# Mutating a minibinder against a heme-binding protein

The target is a heme-binding protein: MTERQPYRVVARHPGFELRRYPPHLVAEVRVHGSFESAANEAFRPLARYLSGANRSRRAVSVTSPAGEESAGSERIAMTAPVLQEEGDRPGSWLVQFVMPAGFTPATLPEPKDPLVTTREVPGQLAAAMRFSGRWTARAFERRATALGRAVTAAGLRPTDAVRYARFDPPWKPWFLRRNEVVLPVAE

The starting minibinder is: DDDDDRDNARLRARAWDLLERFSDRQALKGPAGVELARKAFFLFFKSQDNPDAIRRLIAEVERQ

All structures and binding outcomes here are computed estimates, and none has been measured.

## S23V

The starting sequence is our working design. Ser23, in its first helix, grazes the target's Pro170 and Trp171. After S23V, does it bind more or less avidly?

Much less avidly, the prediction says, and no reliable bound structure emerges. Valine is bulkier than serine and lacks its hydroxyl, so this spot may need something small or polar.

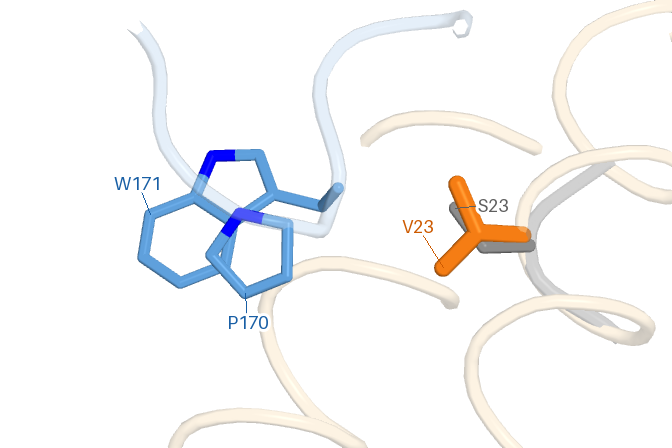
S23V beside the target's Pro170 and Trp171, with the old side chain gray, the new one orange and target residues blue. Here and below, any dashes link polar atoms that lie close in one sampled model; the text goes by what most predictions agree on, which may be fewer bonds.

## R12L, W16L, S23L and F44H

In the binder, Arg12 forms a salt bridge with the target's Glu41, and Trp16 rests against its Asn40 and Pro170. Ser23 has its light contacts, and Phe44 brushes target Asn40. Do these mutations strengthen, weaken or preserve binding?

They weaken it greatly, by this estimate, leaving the binder's placement uncertain. Losing a charge pair and a broad aromatic surface could both hurt, though the effects can't be separated.

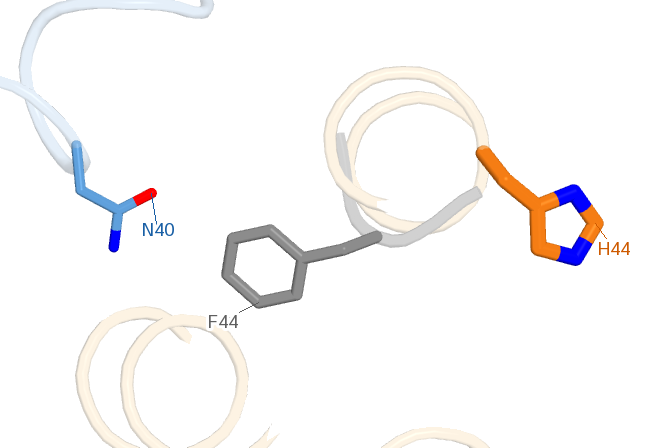
F44H next to the target's Asn40.

## D24G, V34T and D49E

The binder's Asp24 pairs with target Arg134, Val34 leans on target Pro173, and Asp49, in a loop, bridges to target Arg44 and Arg48. Are these mutations bad news for binding?

Yes, very bad news in the model, which finds no convincing complex. Glutamate keeps the charge at 49, but glycine removes an acid and may loosen the first helix, while threonine makes a greasy contact more polar.

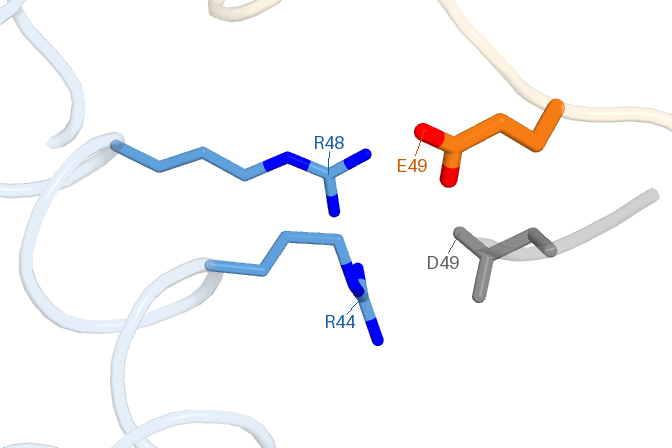
D49E with the target's Arg44 and Arg48.

## R12Q, D24T, Q48M and D49Q

Binder residues Arg12, Asp24 and Asp49 all make salt bridges, and Gln48 lies against the target's Arg44. With these replaced, is binding tighter or looser?

Far looser, the calculation suggests, with no dependable docking. The new side chains are all neutral, so lost charge pairing is a plausible cause.

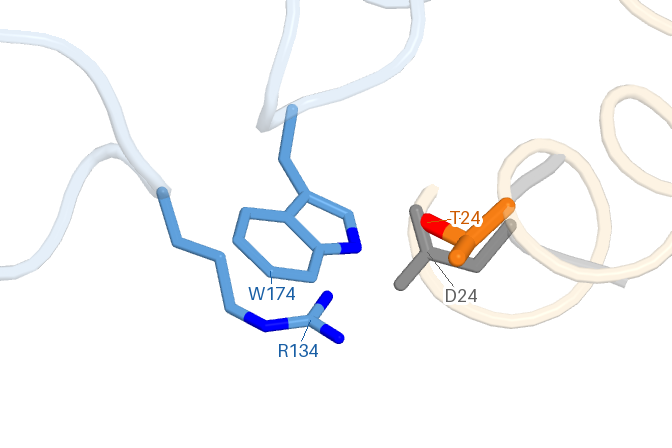
D24T near the target's Arg134 and Trp174.

## R12Y, S23K, D24E and F45R

Alongside the binder's salt-bridging Arg12 and Asp24 and lightly touching Ser23, this design changes Phe45, which meets the target's Phe43. What is the best estimate of the effect?

Predicted binding falls steeply, and the arrangement of the chains is unresolved. Lys23 and Arg45 would bring charge to largely nonpolar patches, one possible problem among several.

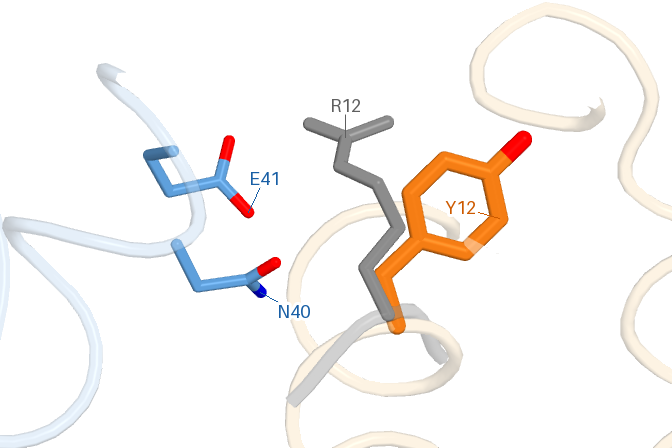
R12Y near the target's Asn40 and Glu41.

## V34W, A37W, F41Y and D49Q

Along the binder's second helix, Val34 contacts target Pro173, Ala37 skims target Trp171, and Phe41 sits against target Pro170 and Trp171. Asp49 holds its arginine partners. Is this set bad news?

Yes, the expected loss is large, and no trustworthy complex forms. Tryptophans may be too big for positions 34 and 37, and the salt bridges at 49 go too.

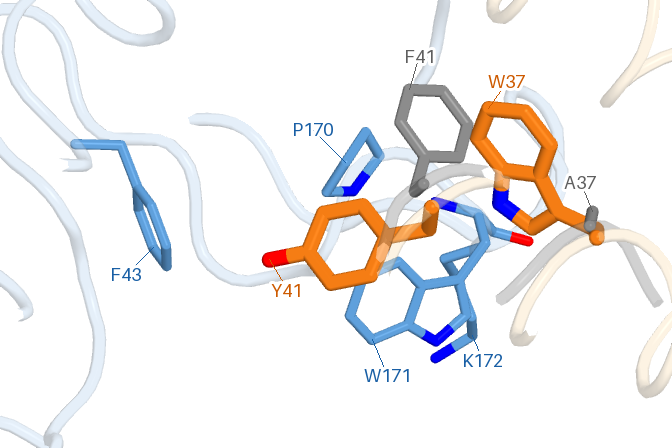
F41Y and A37W among the target's Phe43, Pro170, Trp171 and Lys172.

## W16R

The binder's Trp16 covers the target's Asn40 and Pro170. After W16R alone, does it bind more or less avidly?

Much less avidly, by prediction, with no clear binding position. A flexible, charged arginine probably can't replace the packing of a broad indole ring.

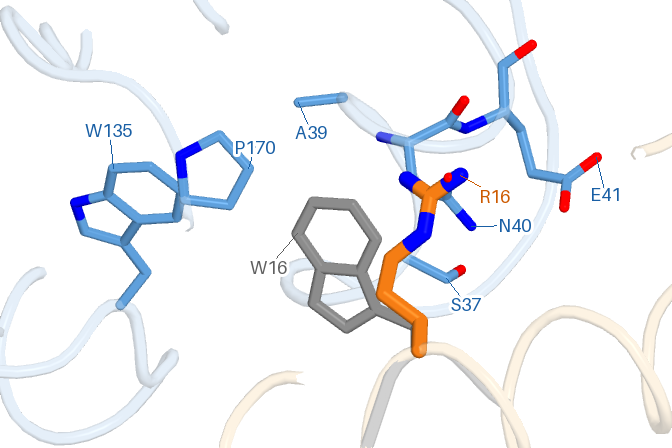
W16R with target residues including Asn40, Glu41, Trp135 and Pro170.

## F41W

The binder's Phe41 lies against the target's Pro170 and Trp171. Does F41W strengthen, weaken or preserve binding?

It strengthens binding, by this estimate, and joins the working design. Trp41 keeps the same partners, while the binder's Trp16 loses contact with target Pro170. The larger ring probably covers this nonpolar patch more fully, as proline and tryptophan both make good surfaces for aromatic packing.

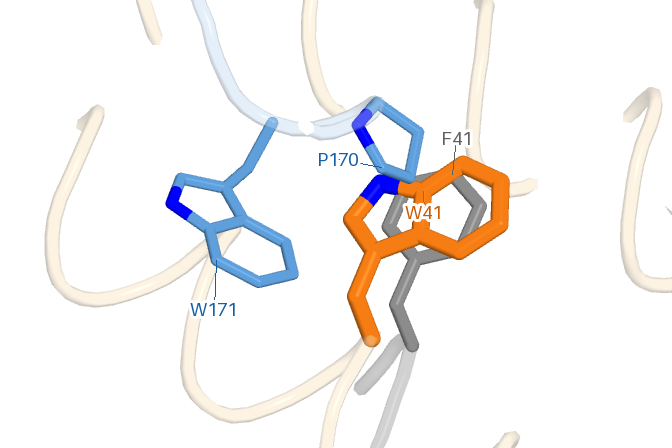
F41W beside the target's Pro170 and Trp171.

## D5E, A9K and E62R

Ala9, in the binder's first helix, just reaches the target's Glu41. Asp5, in the same helix, and Glu62, in the third, make no lasting target contact. Are these mutations bad news?

No, the prediction is good news, and all three are carried forward. Lys9 now rests against target Glu41, and that charge match may explain the gain, although no design tests it alone. Glu5 brings a like charge near the same glutamate, and Arg62 stays clear of the target.

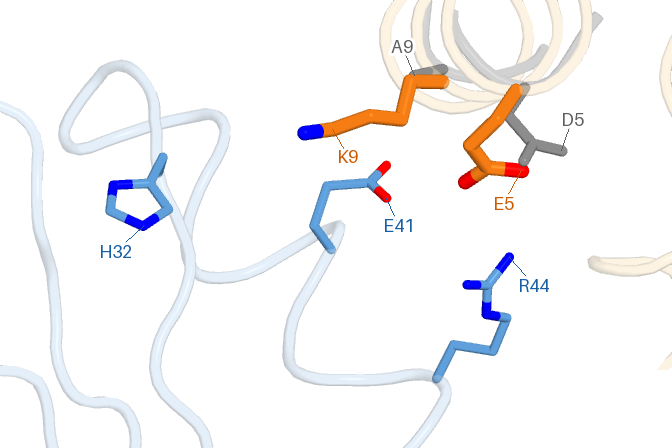
A9K and D5E near the target's His32, Glu41 and Arg44.

## R12L, A13G, R38V and D49G

The binder's Arg12 now makes a backbone hydrogen bond with target Asn40, pairs with target Glu41 and sits near the like-charged Arg44. Ala13 brushes target Asn40, Arg38 lies on target Trp171, and Asp49 keeps its salt bridges. Does avidity rise or fall?

It falls sharply in the model, and the binder's position becomes doubtful. These mutations strip away charge pairs and shorten the side chain facing Trp171, and either could contribute.

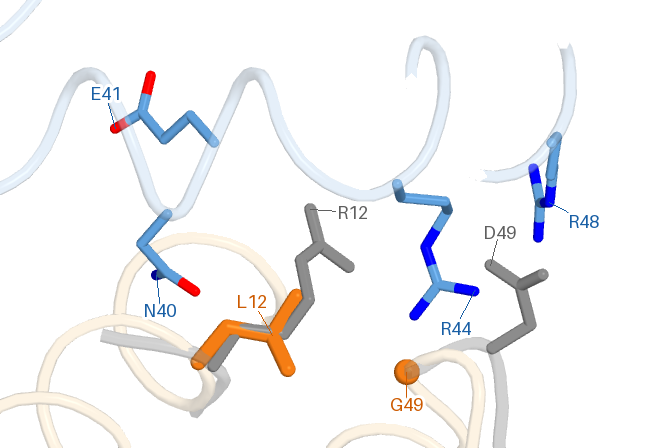
R12L and D49G with the target's Asn40, Glu41, Arg44 and Arg48.

## N8D, E20N, F42V and I54L

The binder's Glu20 grazes the target's Trp135, while Asn8, Phe42 and Ile54, one in each helix, have no persistent target contacts. Is binding strengthened, weakened or preserved?

Strengthened, by this estimate, so the working design takes all four. None of the new residues steadily touches the target, though the binder's Asp24 gains a contact with target Trp174. The helices may settle a little differently, but the contacts don't reveal which mutation helps.

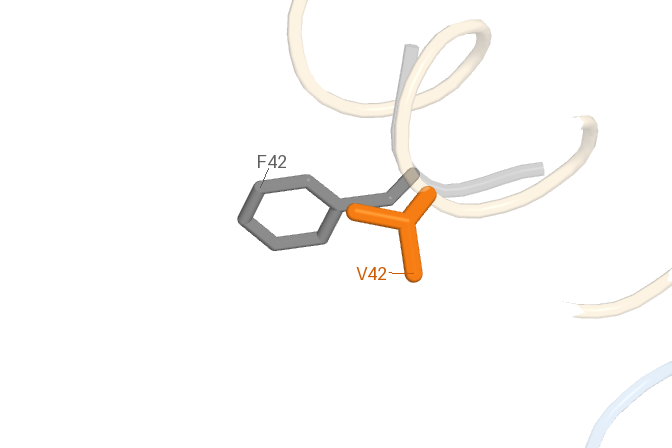
F42V, with no target residue close enough to draw.

## K9R, R12Q, R38W and F45M

In the working design, Lys9 now forms the salt bridge with target Glu41, and Arg12 lies against target Arg44 despite their like charges. Arg38 contacts target Trp171, and Phe45 meets target Phe43 and Pro170. Are these mutations bad news?

Yes, predicted binding is far weaker, with no credible complex. Position 9 stays positive, so the lost ring at 45 or the added bulk at 38 may be likelier causes, though none is isolated.

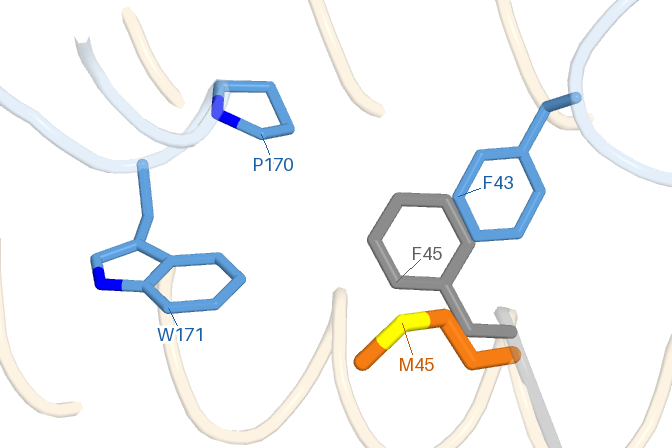
F45M with the target's Phe43, Pro170 and Trp171.

## W16R, D17N, R38K and W41F

The binder's Trp16 rests on target Asn40, Arg38 on target Trp171, and Trp41 on target Pro170 and Trp171. Asp17 has no regular partner on the target. After these mutations, is binding more or less avid?

Much less avid, the model suggests, and it can't place the binder with confidence. This fits the earlier single mutations, in which tryptophan was preferred at both 16 and 41.

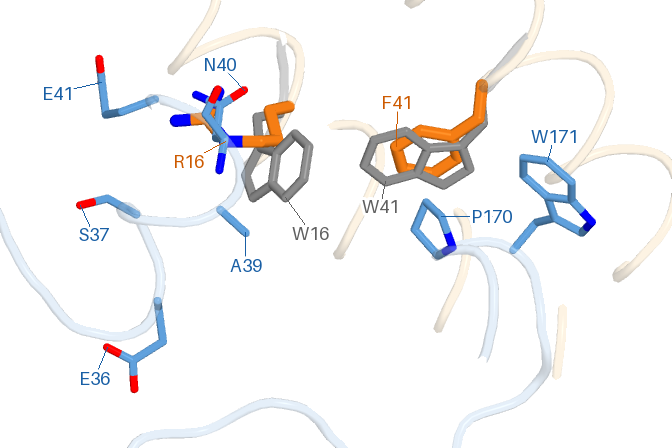
W41F and W16R with target residues including Asn40, Glu41, Pro170 and Trp171.

## D24E, L28A, R38L and F45M

The binder's Asp24 pairs with target Arg134 and, like Leu28, touches target Trp174. Arg38 and Phe45 lie against the target's Trp171 and Phe43, respectively. Do these mutations strengthen, weaken or preserve binding?

They weaken it severely, by this estimate, and no firm docking remains. Smaller or nonaromatic side chains at 28, 38 and 45 could leave several target rings poorly covered.

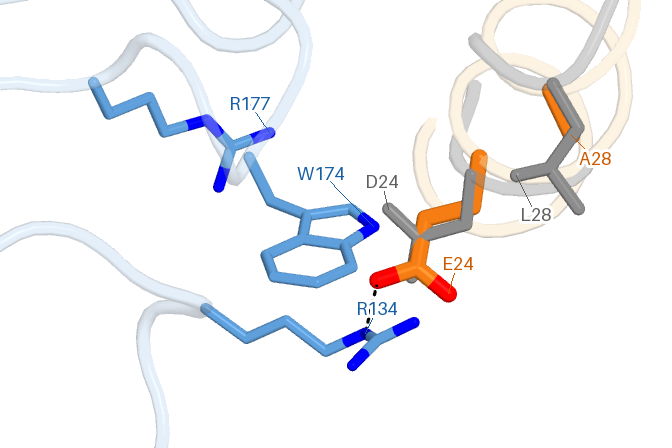
L28A and D24E near the target's Arg134, Trp174 and Arg177.

## L36K

Leu36, in the binder's second helix, makes no sustained contact with the target. Is L36K bad news for binding?

Yes, predicted binding is weaker. Lys36 doesn't engage the target either, so contacts offer no explanation. Perhaps leucine helps hold the binder's own helices in place.

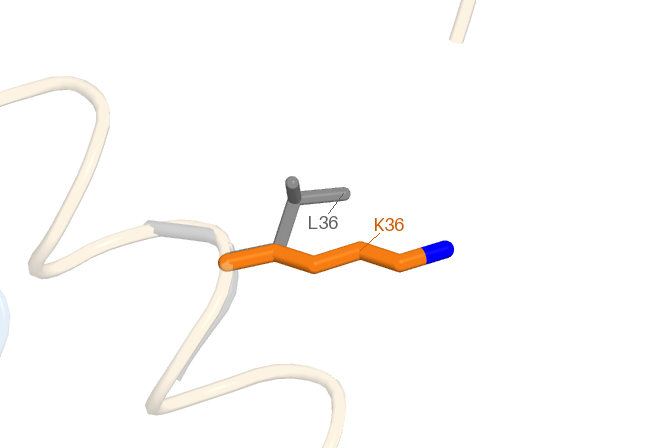
L36K, with no target residue near enough to show.

## D7A, L36K and K39R

Asp7, in the binder's first helix, and Leu36 and Lys39, in its second, all lack steady target contacts. Does this design bind more or less avidly?

Less avidly, according to the prediction. The replacements make no lasting target contacts either. L36K was unfavorable alone and may account for the drop.

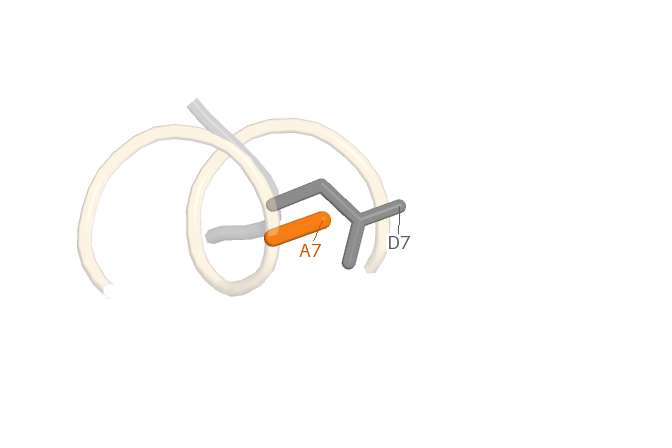
D7A, with no target residue within drawing range.

## S23A, A37M, F45I and D49N

The binder's Ser23 and Ala37 lightly touch target Trp171, Phe45 meets target Phe43 and Pro170, and Asp49 bridges to target Arg44 and Arg48. What is the best estimate for this combination?

Binding is expected to be far weaker, with no reliable bound structure. Asparagine resembles aspartate but lacks its charge, and isoleucine lacks phenylalanine's flat ring. Either could matter, as could the changes at 23 and 37.

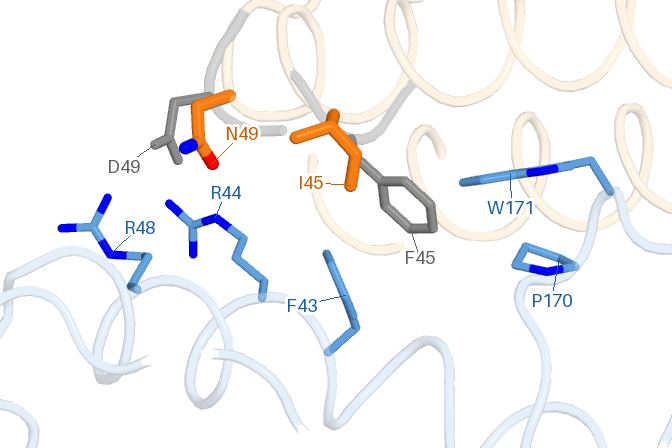
F45I and D49N with the target's Phe43, Arg44, Arg48, Pro170 and Trp171.

## What this target wants

The best design overall carries D5E, N8D, A9K, E20N, F41W, F42V, I54L and E62R: DDDDERDDKRLRARAWDLLNRFSDRQALKGPAGVELARKAWVLFFKSQDNPDALRRLIAEVRRQ

Its modelled interface is confident, and its predicted binding is far better than the starting design's.

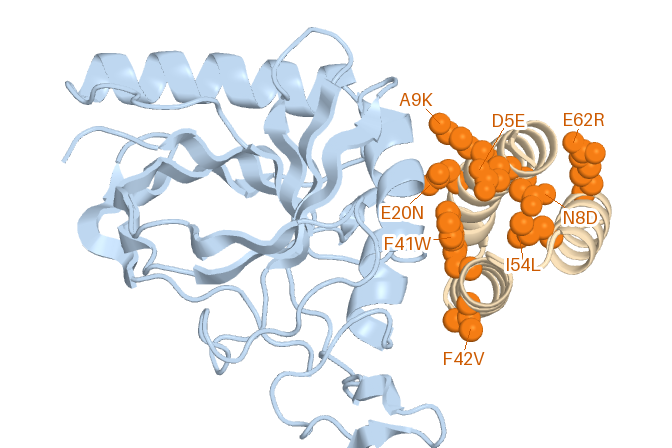
The final complex, with the target pale blue, the binder pale orange and side chains that differ from the start as orange spheres.

The predictions favor large aromatic rings on the binder: Trp16 against target Asn40, Trp41 against Pro170 and Trp171, and Phe45 against Phe43 and Pro170. The tryptophans have the firmest support, from single mutations. The binder's Ala27, Leu28 and Val34 add modest nonpolar side chains along target Pro173 and Trp174, and its Arg38 lies on target Trp171.

Around this packing, the models favor matched charges: binder Lys9 with target Glu41, Asp24 with Arg134, and Asp49 with Arg44 and Arg48. The binder's Arg12 and Gln48 also rest against target Arg44. Every design that changes 12, 24, 38, 45 or 49 fares much worse, but always with other mutations present, so their individual importance is uncertain.

The predictions argue against valine at binder position 23, arginine at 16 and lysine at 36, and for caution in changing several contact residues at once. The favored designs keep the existing salt-bridging and packing side chains, enlarge the ring at 41, and otherwise change positions that touch the target lightly or not at all.